# Reshaping a minibinder against thioredoxin

Our target is thioredoxin from Larkinella rosea, possibly a single domain of the full protein. The site we are looking at combines a short helix, several strands and the adjoining loops, and it mixes hydrophobic side chains with charged ones.

Here is the target: MKYSDSRPHPAPIAKAVLLIFMPPERTARSQRASVRSLANSLQQHLGNQARVLKIDEATQPDVFRSFEITQTPSFVLVRQGVELWRQVGMTDEELLTLLSKRLQTS

And here is our starting minibinder, 67 residues long: MKLKLSKRASKHLRNLFEENREVIERYYNLSEEERERRLAGIDDEDERNRVRTLVELYLAVYGAEEQ

The predicted pose of the binder on its target:
Amino acid sequence: MKYSDSRPHPAPIAKAVLLIFMPPERTARSQRASVRSLANSLQQHLGNQARVLKIDEATQPDVFRSFEITQTPSFVLVRQGVELWRQVGMTDEELLTLLSKRLQTS
Amino acid sequence: MKLKLSKRASKHLRNLFEENREVIERYYNLSEEERERRLAGIDDEDERNRVRTLVELYLAVYGAEEQ
């Protein structure tokens, strides 16, 4: 039985999930620390609009496979079963501004 | 522009959620506060994070109906 079909739902208001696919700890420690700091800042500013989830390939390889992630860091924004946006690699642009725009237009 | 999850991604996610249906069922119907309280009872940090990710991702994919 599919979870989406017939269950009663006192479920919360759906919010977006920002998946951050983390650099591996052993081989990219400095970049990983930068991305962790960015993730914390993003969660702070996004508030209730999105939940930031940090994904490690070592412990959650199924999630990497589901989103076909082959490089880290990678960023994927999902809401209501729709991928609103993704980015491979770090960017110089203000990620918060891009994410806020994507969340508003959807 | 908005894009639906790819057919491959949707299939992989469906399989992931089905393989973990019992775990997801324990949490998806709870408030966020209740979920975090129960998650805190999981001693292993990696397992706690895995369960949190599964439930939150499930809700982002399917949970859009009500408060």

Every structure and binding effect you will meet is a computed estimate, still to be confirmed by experiment.

Let's get oriented. The binder's N-terminal loop runs along the target's strand around Glu83. Helix 1 lies against the target's helix from Asp62 to Phe67, helix 2 offers glutamates to target Lys15 and Arg51, and helix 3 covers target Val17, Leu19, Leu53 and Ile55. Each mutant is made from, and compared with, the best design so far, which I'll call the incumbent.

## 1. R14Q/N20V

R14Q/N20V on the target: probable impairment, by prediction. Neither helix 1 position holds a steady contact with the target, before or after. Yet the binder shifts, and its Lys2, Leu3 and Leu5 lose contacts with target Leu84, Glu83 and Gly81, respectively. The effect appears indirect, and we keep the starting design.

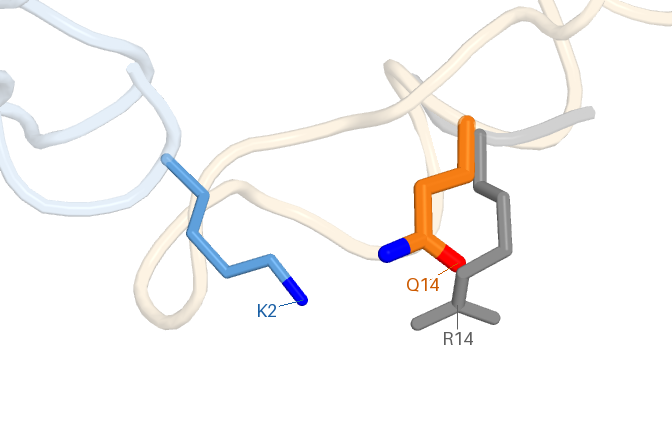
R14Q with target Lys2, the old side chain in gray, the new one in orange and the target in blue. These views use one predicted model apiece and draw its polar contacts as dashes; the text follows the consensus of the predictions, so the two can differ.

## 2. L3M/I24G

The L3M/I24G mutant loses predicted affinity. In the N-terminal loop, Met3 keeps the backbone hydrogen bond to target Glu83 and also rests against that residue, but binder Leu5 leaves target Gly81. Position 24 has no lasting target contact either way. Glycine there may loosen helix 1, although we cannot separate the swaps. Neither is kept.

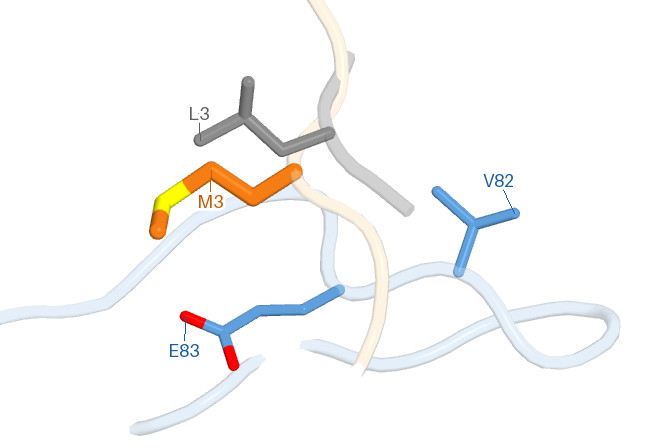
L3M with target Val82 and Glu83.

## 3. L3Y/F17E

Against the target, L3Y/F17E is predicted to perform worse than the incumbent. The binder takes a different pose, and Tyr3 lacks the backbone hydrogen bond that leucine makes to target Glu83. Position 17 in helix 1 stays out of steady contact, so trading its aromatic ring for a charge might instead disturb the binder's own packing. The incumbent stays.

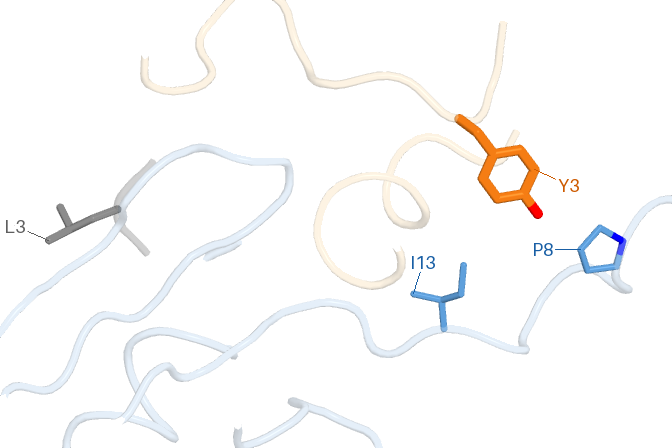
L3Y with target Pro8 and Ile13, the old binder overlaid on the new pose.

## 4. N20L/E65D

Now we look at N20L/E65D, and the predicted call is greatly reduced binding. Neither position 20 in helix 1 nor position 65 in the C-terminal loop steadily engages the target, in either form. Elsewhere, binder Leu16 and Glu19 move off target Asp62, and binder Thr53 leaves target Ile55, while binder Leu57 gains target Val63. Lost packing may contribute, but it does not readily explain so large a drop. We discard the pair.

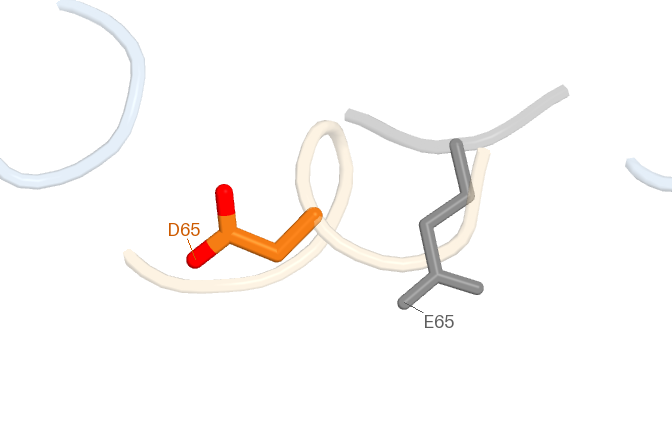
E65D, the old binder overlaid on the new pose, with no target residue near enough to draw.

## 5. I24V/V61N

Predicted affinity for I24V/V61N goes down sharply. Binder Val61, in helix 3, sits against target Gly81 and shares a backbone hydrogen bond with it. Asparagine keeps the contact but loses the bond, perhaps because this polar residue supports the local helix poorly. Position 24 again has no steady target contact, though it could matter within the binder. Both swaps are dropped.

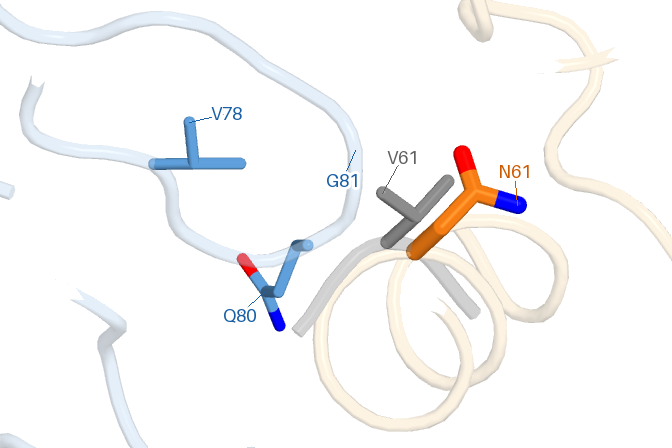
V61N with target Val78, Gln80 and Gly81.

## 6. L5R/T53H

With L5R/T53H, we expect a far poorer binder than the incumbent. Binder Leu5 lies against target Gly81 and Glu83, whereas arginine finds no stable partner. In helix 3, His53 retains threonine's packing and hydrogen bond with target Gln60 but loses target Ile55, and the overall pose is different. Larger side chains may fit these spots poorly, and we keep neither.

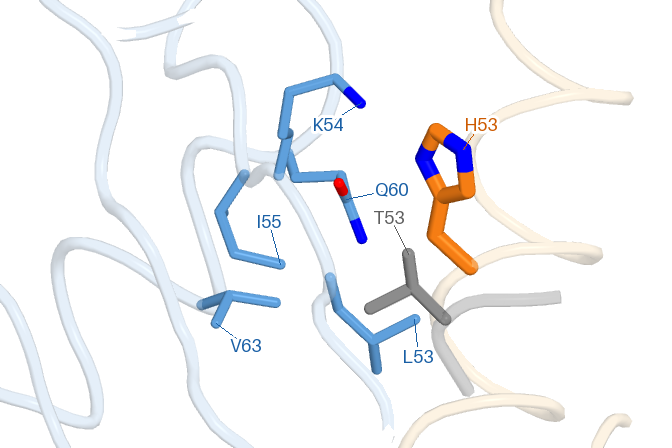
T53H with target Leu53, Lys54, Ile55, Gln60 and Val63.

## 7. K2M/F17I

For K2M/F17I, the computed verdict is probable impairment. Binder Lys2 reaches target Val82, Leu84 and Ser106, while methionine retains only Leu84. Position 17 still has no steady contact. Binder Leu13 also leaves target Ser66, and binder Val61 loses its backbone bond to target Gly81. That thinner interface plausibly explains the result, and the starting design stands.

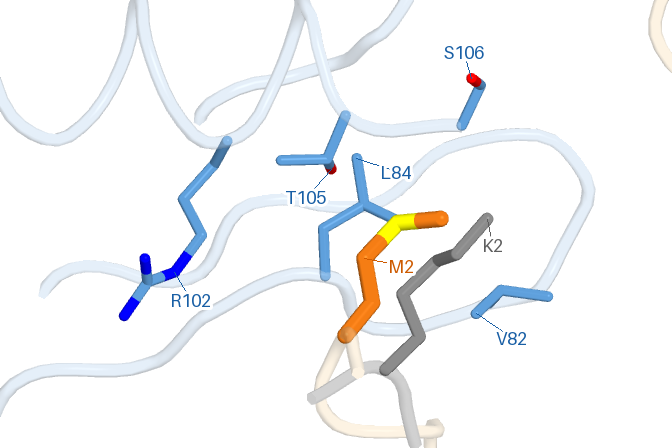
K2M with target Val82, Leu84, Arg102, Thr105 and Ser106.

## 8. L3W/E66Y

The L3W/E66Y mutant roughly keeps its predicted affinity. Binder Trp3 preserves the backbone bond to target Glu83, so that bond can coexist with a bulky side chain. In the C-terminal loop, position 66 trades a glancing contact with target Ile13 for one with target Ala11. Binder Arg8 loses its salt bridge to target Glu68. With no net gain, the incumbent remains.

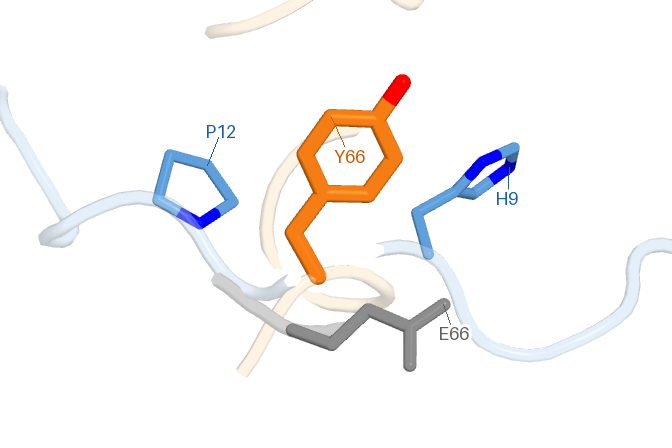
E66Y with target His9 and Pro12, the old binder overlaid on the new pose.

## 9. L3R/E19A

Against the target, L3R/E19A is predicted to perform better than the incumbent. Binder Glu19, in helix 1, sits near target Asp62, and alanine removes that meeting of negative charges. Binder Arg3 keeps the backbone bond to target Glu83 without adding a salt bridge. Relief of repulsion is a reasonable inference, but the swaps arrive together, so neither gets sole credit. We carry both forward.

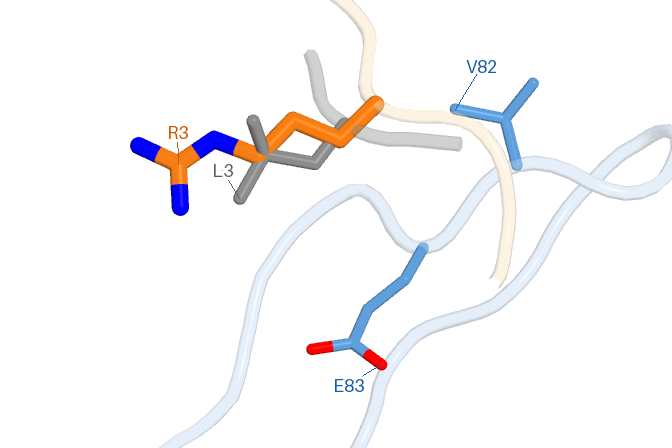
L3R with target Val82 and Glu83.

## 10. R8K/A9T

Now we look at R8K/A9T, and the predicted call is enhanced binding. Both sit in helix 1. Where alanine only grazes target Ser66, Thr9 hydrogen-bonds to its backbone and nestles against it and target Phe67. Threonine's hydroxyl and methyl groups seem suited to a backbone beside an aromatic ring. Binder Lys8 contacts target Glu68, here without arginine's salt bridge. The pair joins the incumbent.

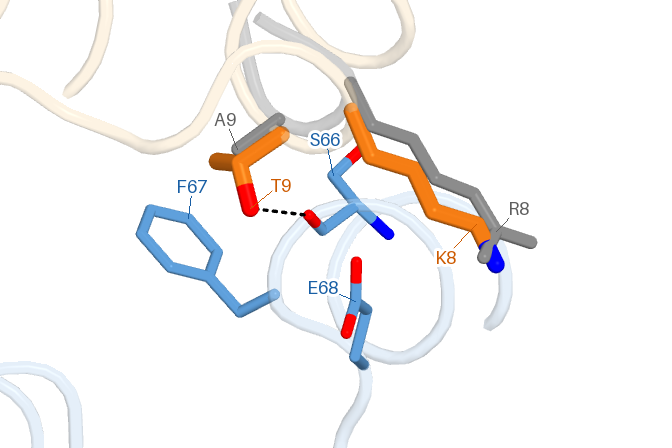
A9T and R8K with target Ser66, Phe67 and Glu68.

## 11. H12R/A64L

Predicted affinity for H12R/A64L stays about the same. In helix 1, Arg12 keeps histidine's hydrogen bond to the backbone of target Arg65 and its contact with target Ser66. It gains a salt bridge to target Glu68 but gives up packing against Arg65. In the binder's tail, Leu64 just brushes target Gln80, where alanine has no steady contact. Gains and losses may cancel, and neither swap is adopted.

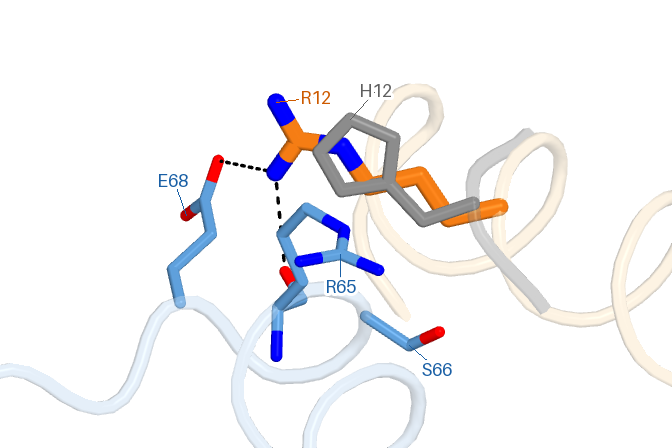
H12R with target Arg65, Ser66 and Glu68.

## 12. H12R/R50I

With H12R/R50I, we expect a binder on par with the incumbent. This time binder Arg12 keeps histidine's contacts while adding the bridge to target Glu68. In helix 3, Ile50 settles against target Gln60, which arginine only skims. However, binder Thr53 loses its hydrogen bond to that glutamine, and binder Leu16 leaves target Asp62. It looks like another even trade, and the incumbent holds.

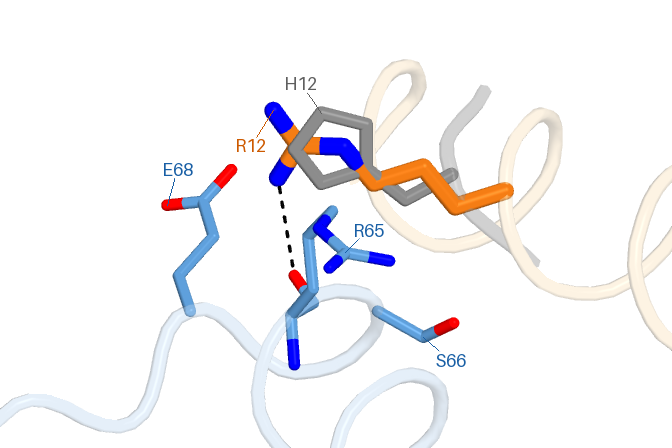
H12R in this mutant, with target Arg65, Ser66 and Glu68.

## 13. N29G/E65P

N29G/E65P on the target: a probable wash, by prediction. In the incumbent, binder Glu65 lies against target Pro12 and Ile13 and hydrogen-bonds to the latter's backbone. Proline gives all that up, while binder loop position 29 has no steady contact either way. Target Arg51 also loses its packing with binder Arg52 and its salt bridge with binder Glu56. The contacts don't explain why this costs so little. We keep the incumbent.

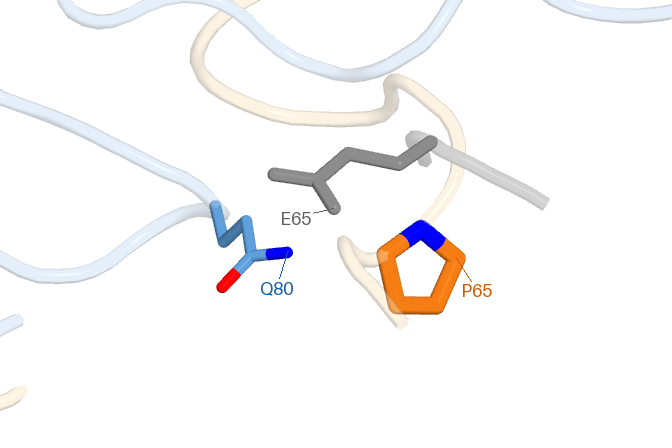
E65P with target Gln80, the old binder overlaid on the new pose.

## 14. E56D/L57P

The E56D/L57P mutant loses a great deal of predicted affinity. Binder Asp56 still bridges to target Arg51, but its packing moves from target Arg51 and Leu53 to Lys15. Binder position 57 abandons target Leu19 and Phe67 for Val17, Arg51 and Leu53. Proline lacks a backbone amide hydrogen and may distort helix 3.

The pose shifts, and binder Thr9, His12 and Leu13 lose interactions with target Ser66. Binder Leu5 gains target Phe67, and binder Arg3 bridges to target Glu83 while approaching the positive target Arg86. We drop both swaps.

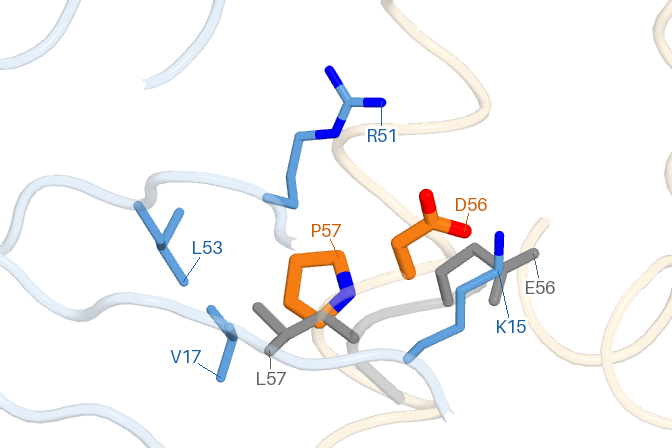
L57P and E56D with target Lys15, Val17, Arg51 and Leu53, the old binder overlaid on the new pose.

## 15. K2P/E56L

Against the target, K2P/E56L is predicted to outperform the incumbent. Binder Leu56 gives up the salt bridge to target Arg51 but still lies against that residue and target Leu53. A hydrophobic side chain may suit this surface, since arginine has a nonpolar stem. Binder Pro2 rests on target Leu84, where lysine now makes only faint contact.

Elsewhere, binder Ala64 gains a backbone bond to target Ala14, binder Glu66 meets target Ile13, and binder Arg52 stops packing against target Arg51. We can't apportion the credit, and both swaps go forward.

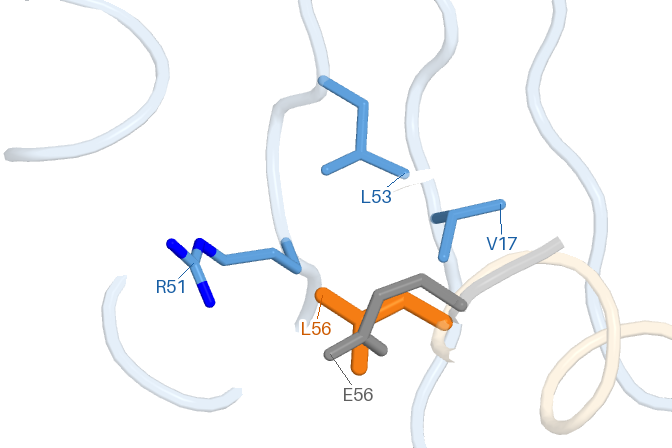
E56L with target Val17, Arg51 and Leu53.

## 16. H12R/E66M

Now we look at H12R/E66M, and the predicted call is essentially unchanged binding. Binder Arg12 keeps the packing with target Arg65 and Ser66 and adds a hydrogen bond to the Arg65 backbone, which histidine lacks in this incumbent. In the tail, Met66 loses glutamate's contact with target Ile13. These changes may offset each other, and neither swap is kept.

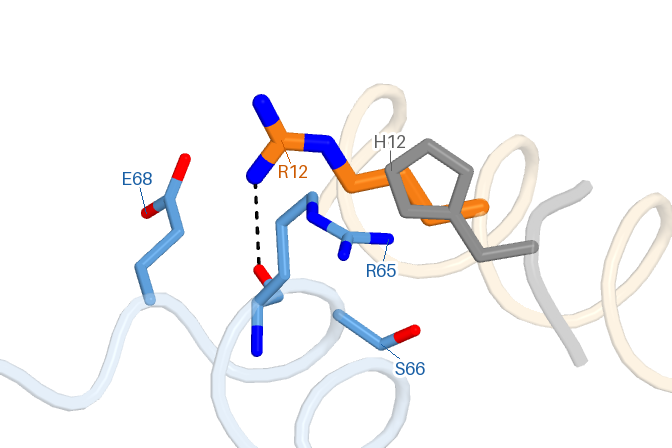
H12R beside target Arg65, Ser66 and Glu68.

## What this target wants from a binder

Our best design overall carries K2P/L3R/R8K/A9T/E19A/E56L. It is predicted to bind far better than the start, and its interface is modelled with confidence.

Here is its sequence: MPRKLSKKTSKHLRNLFEANREVIERYYNLSEEERERRLAGIDDEDERNRVRTLVLLYLAVYGAEEQ

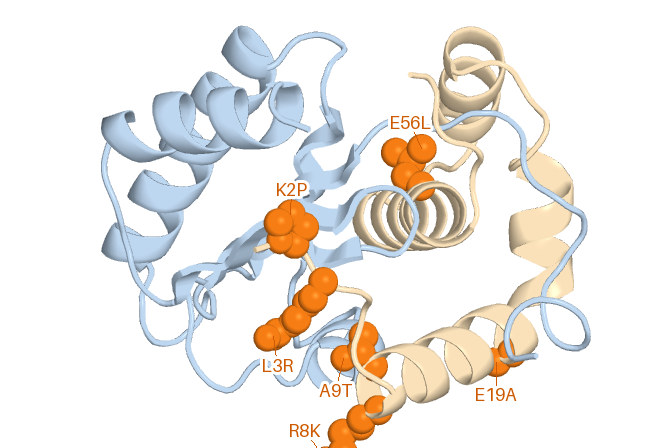
The whole final complex, with the target pale blue, the binder pale orange and side chains that differ from the start as orange spheres.

So what do the predictions favor? Every swap comes paired, so treat these preferences as inferences. On helix 3, they favor a largely hydrophobic face: Leu56 against target Arg51 and Leu53, Leu57 against target Phe67, and compact Thr53 against target Ile55 and Gln60. Binder Ala60 and Val61 supply backbone bonds around target Gly81, while binder Glu32 and Glu36 answer the positive patch at target Lys15 and Arg51.

On helix 1, they favor a small hydrogen-bonding side chain, Thr9, and hydrophobic Leu13 beside target Ser66 and Phe67, with an uncharged position 19 near target Asp62. Binder Lys8 pairs with target Glu68, but arginine at position 12 brings no net gain in any pairing tried. In the N-terminal loop, Pro2 and Leu5 provide nonpolar packing, while position 3 bonds to target Glu83 through its backbone and accepts varied side chains.

The predictions argue against proline at binder position 57, asparagine at 61, and larger polar residues at 5 and 53. Be wary, too, of binder positions 17, 20 and 24: none steadily touches the target, yet every mutant that changes one is predicted to bind worse.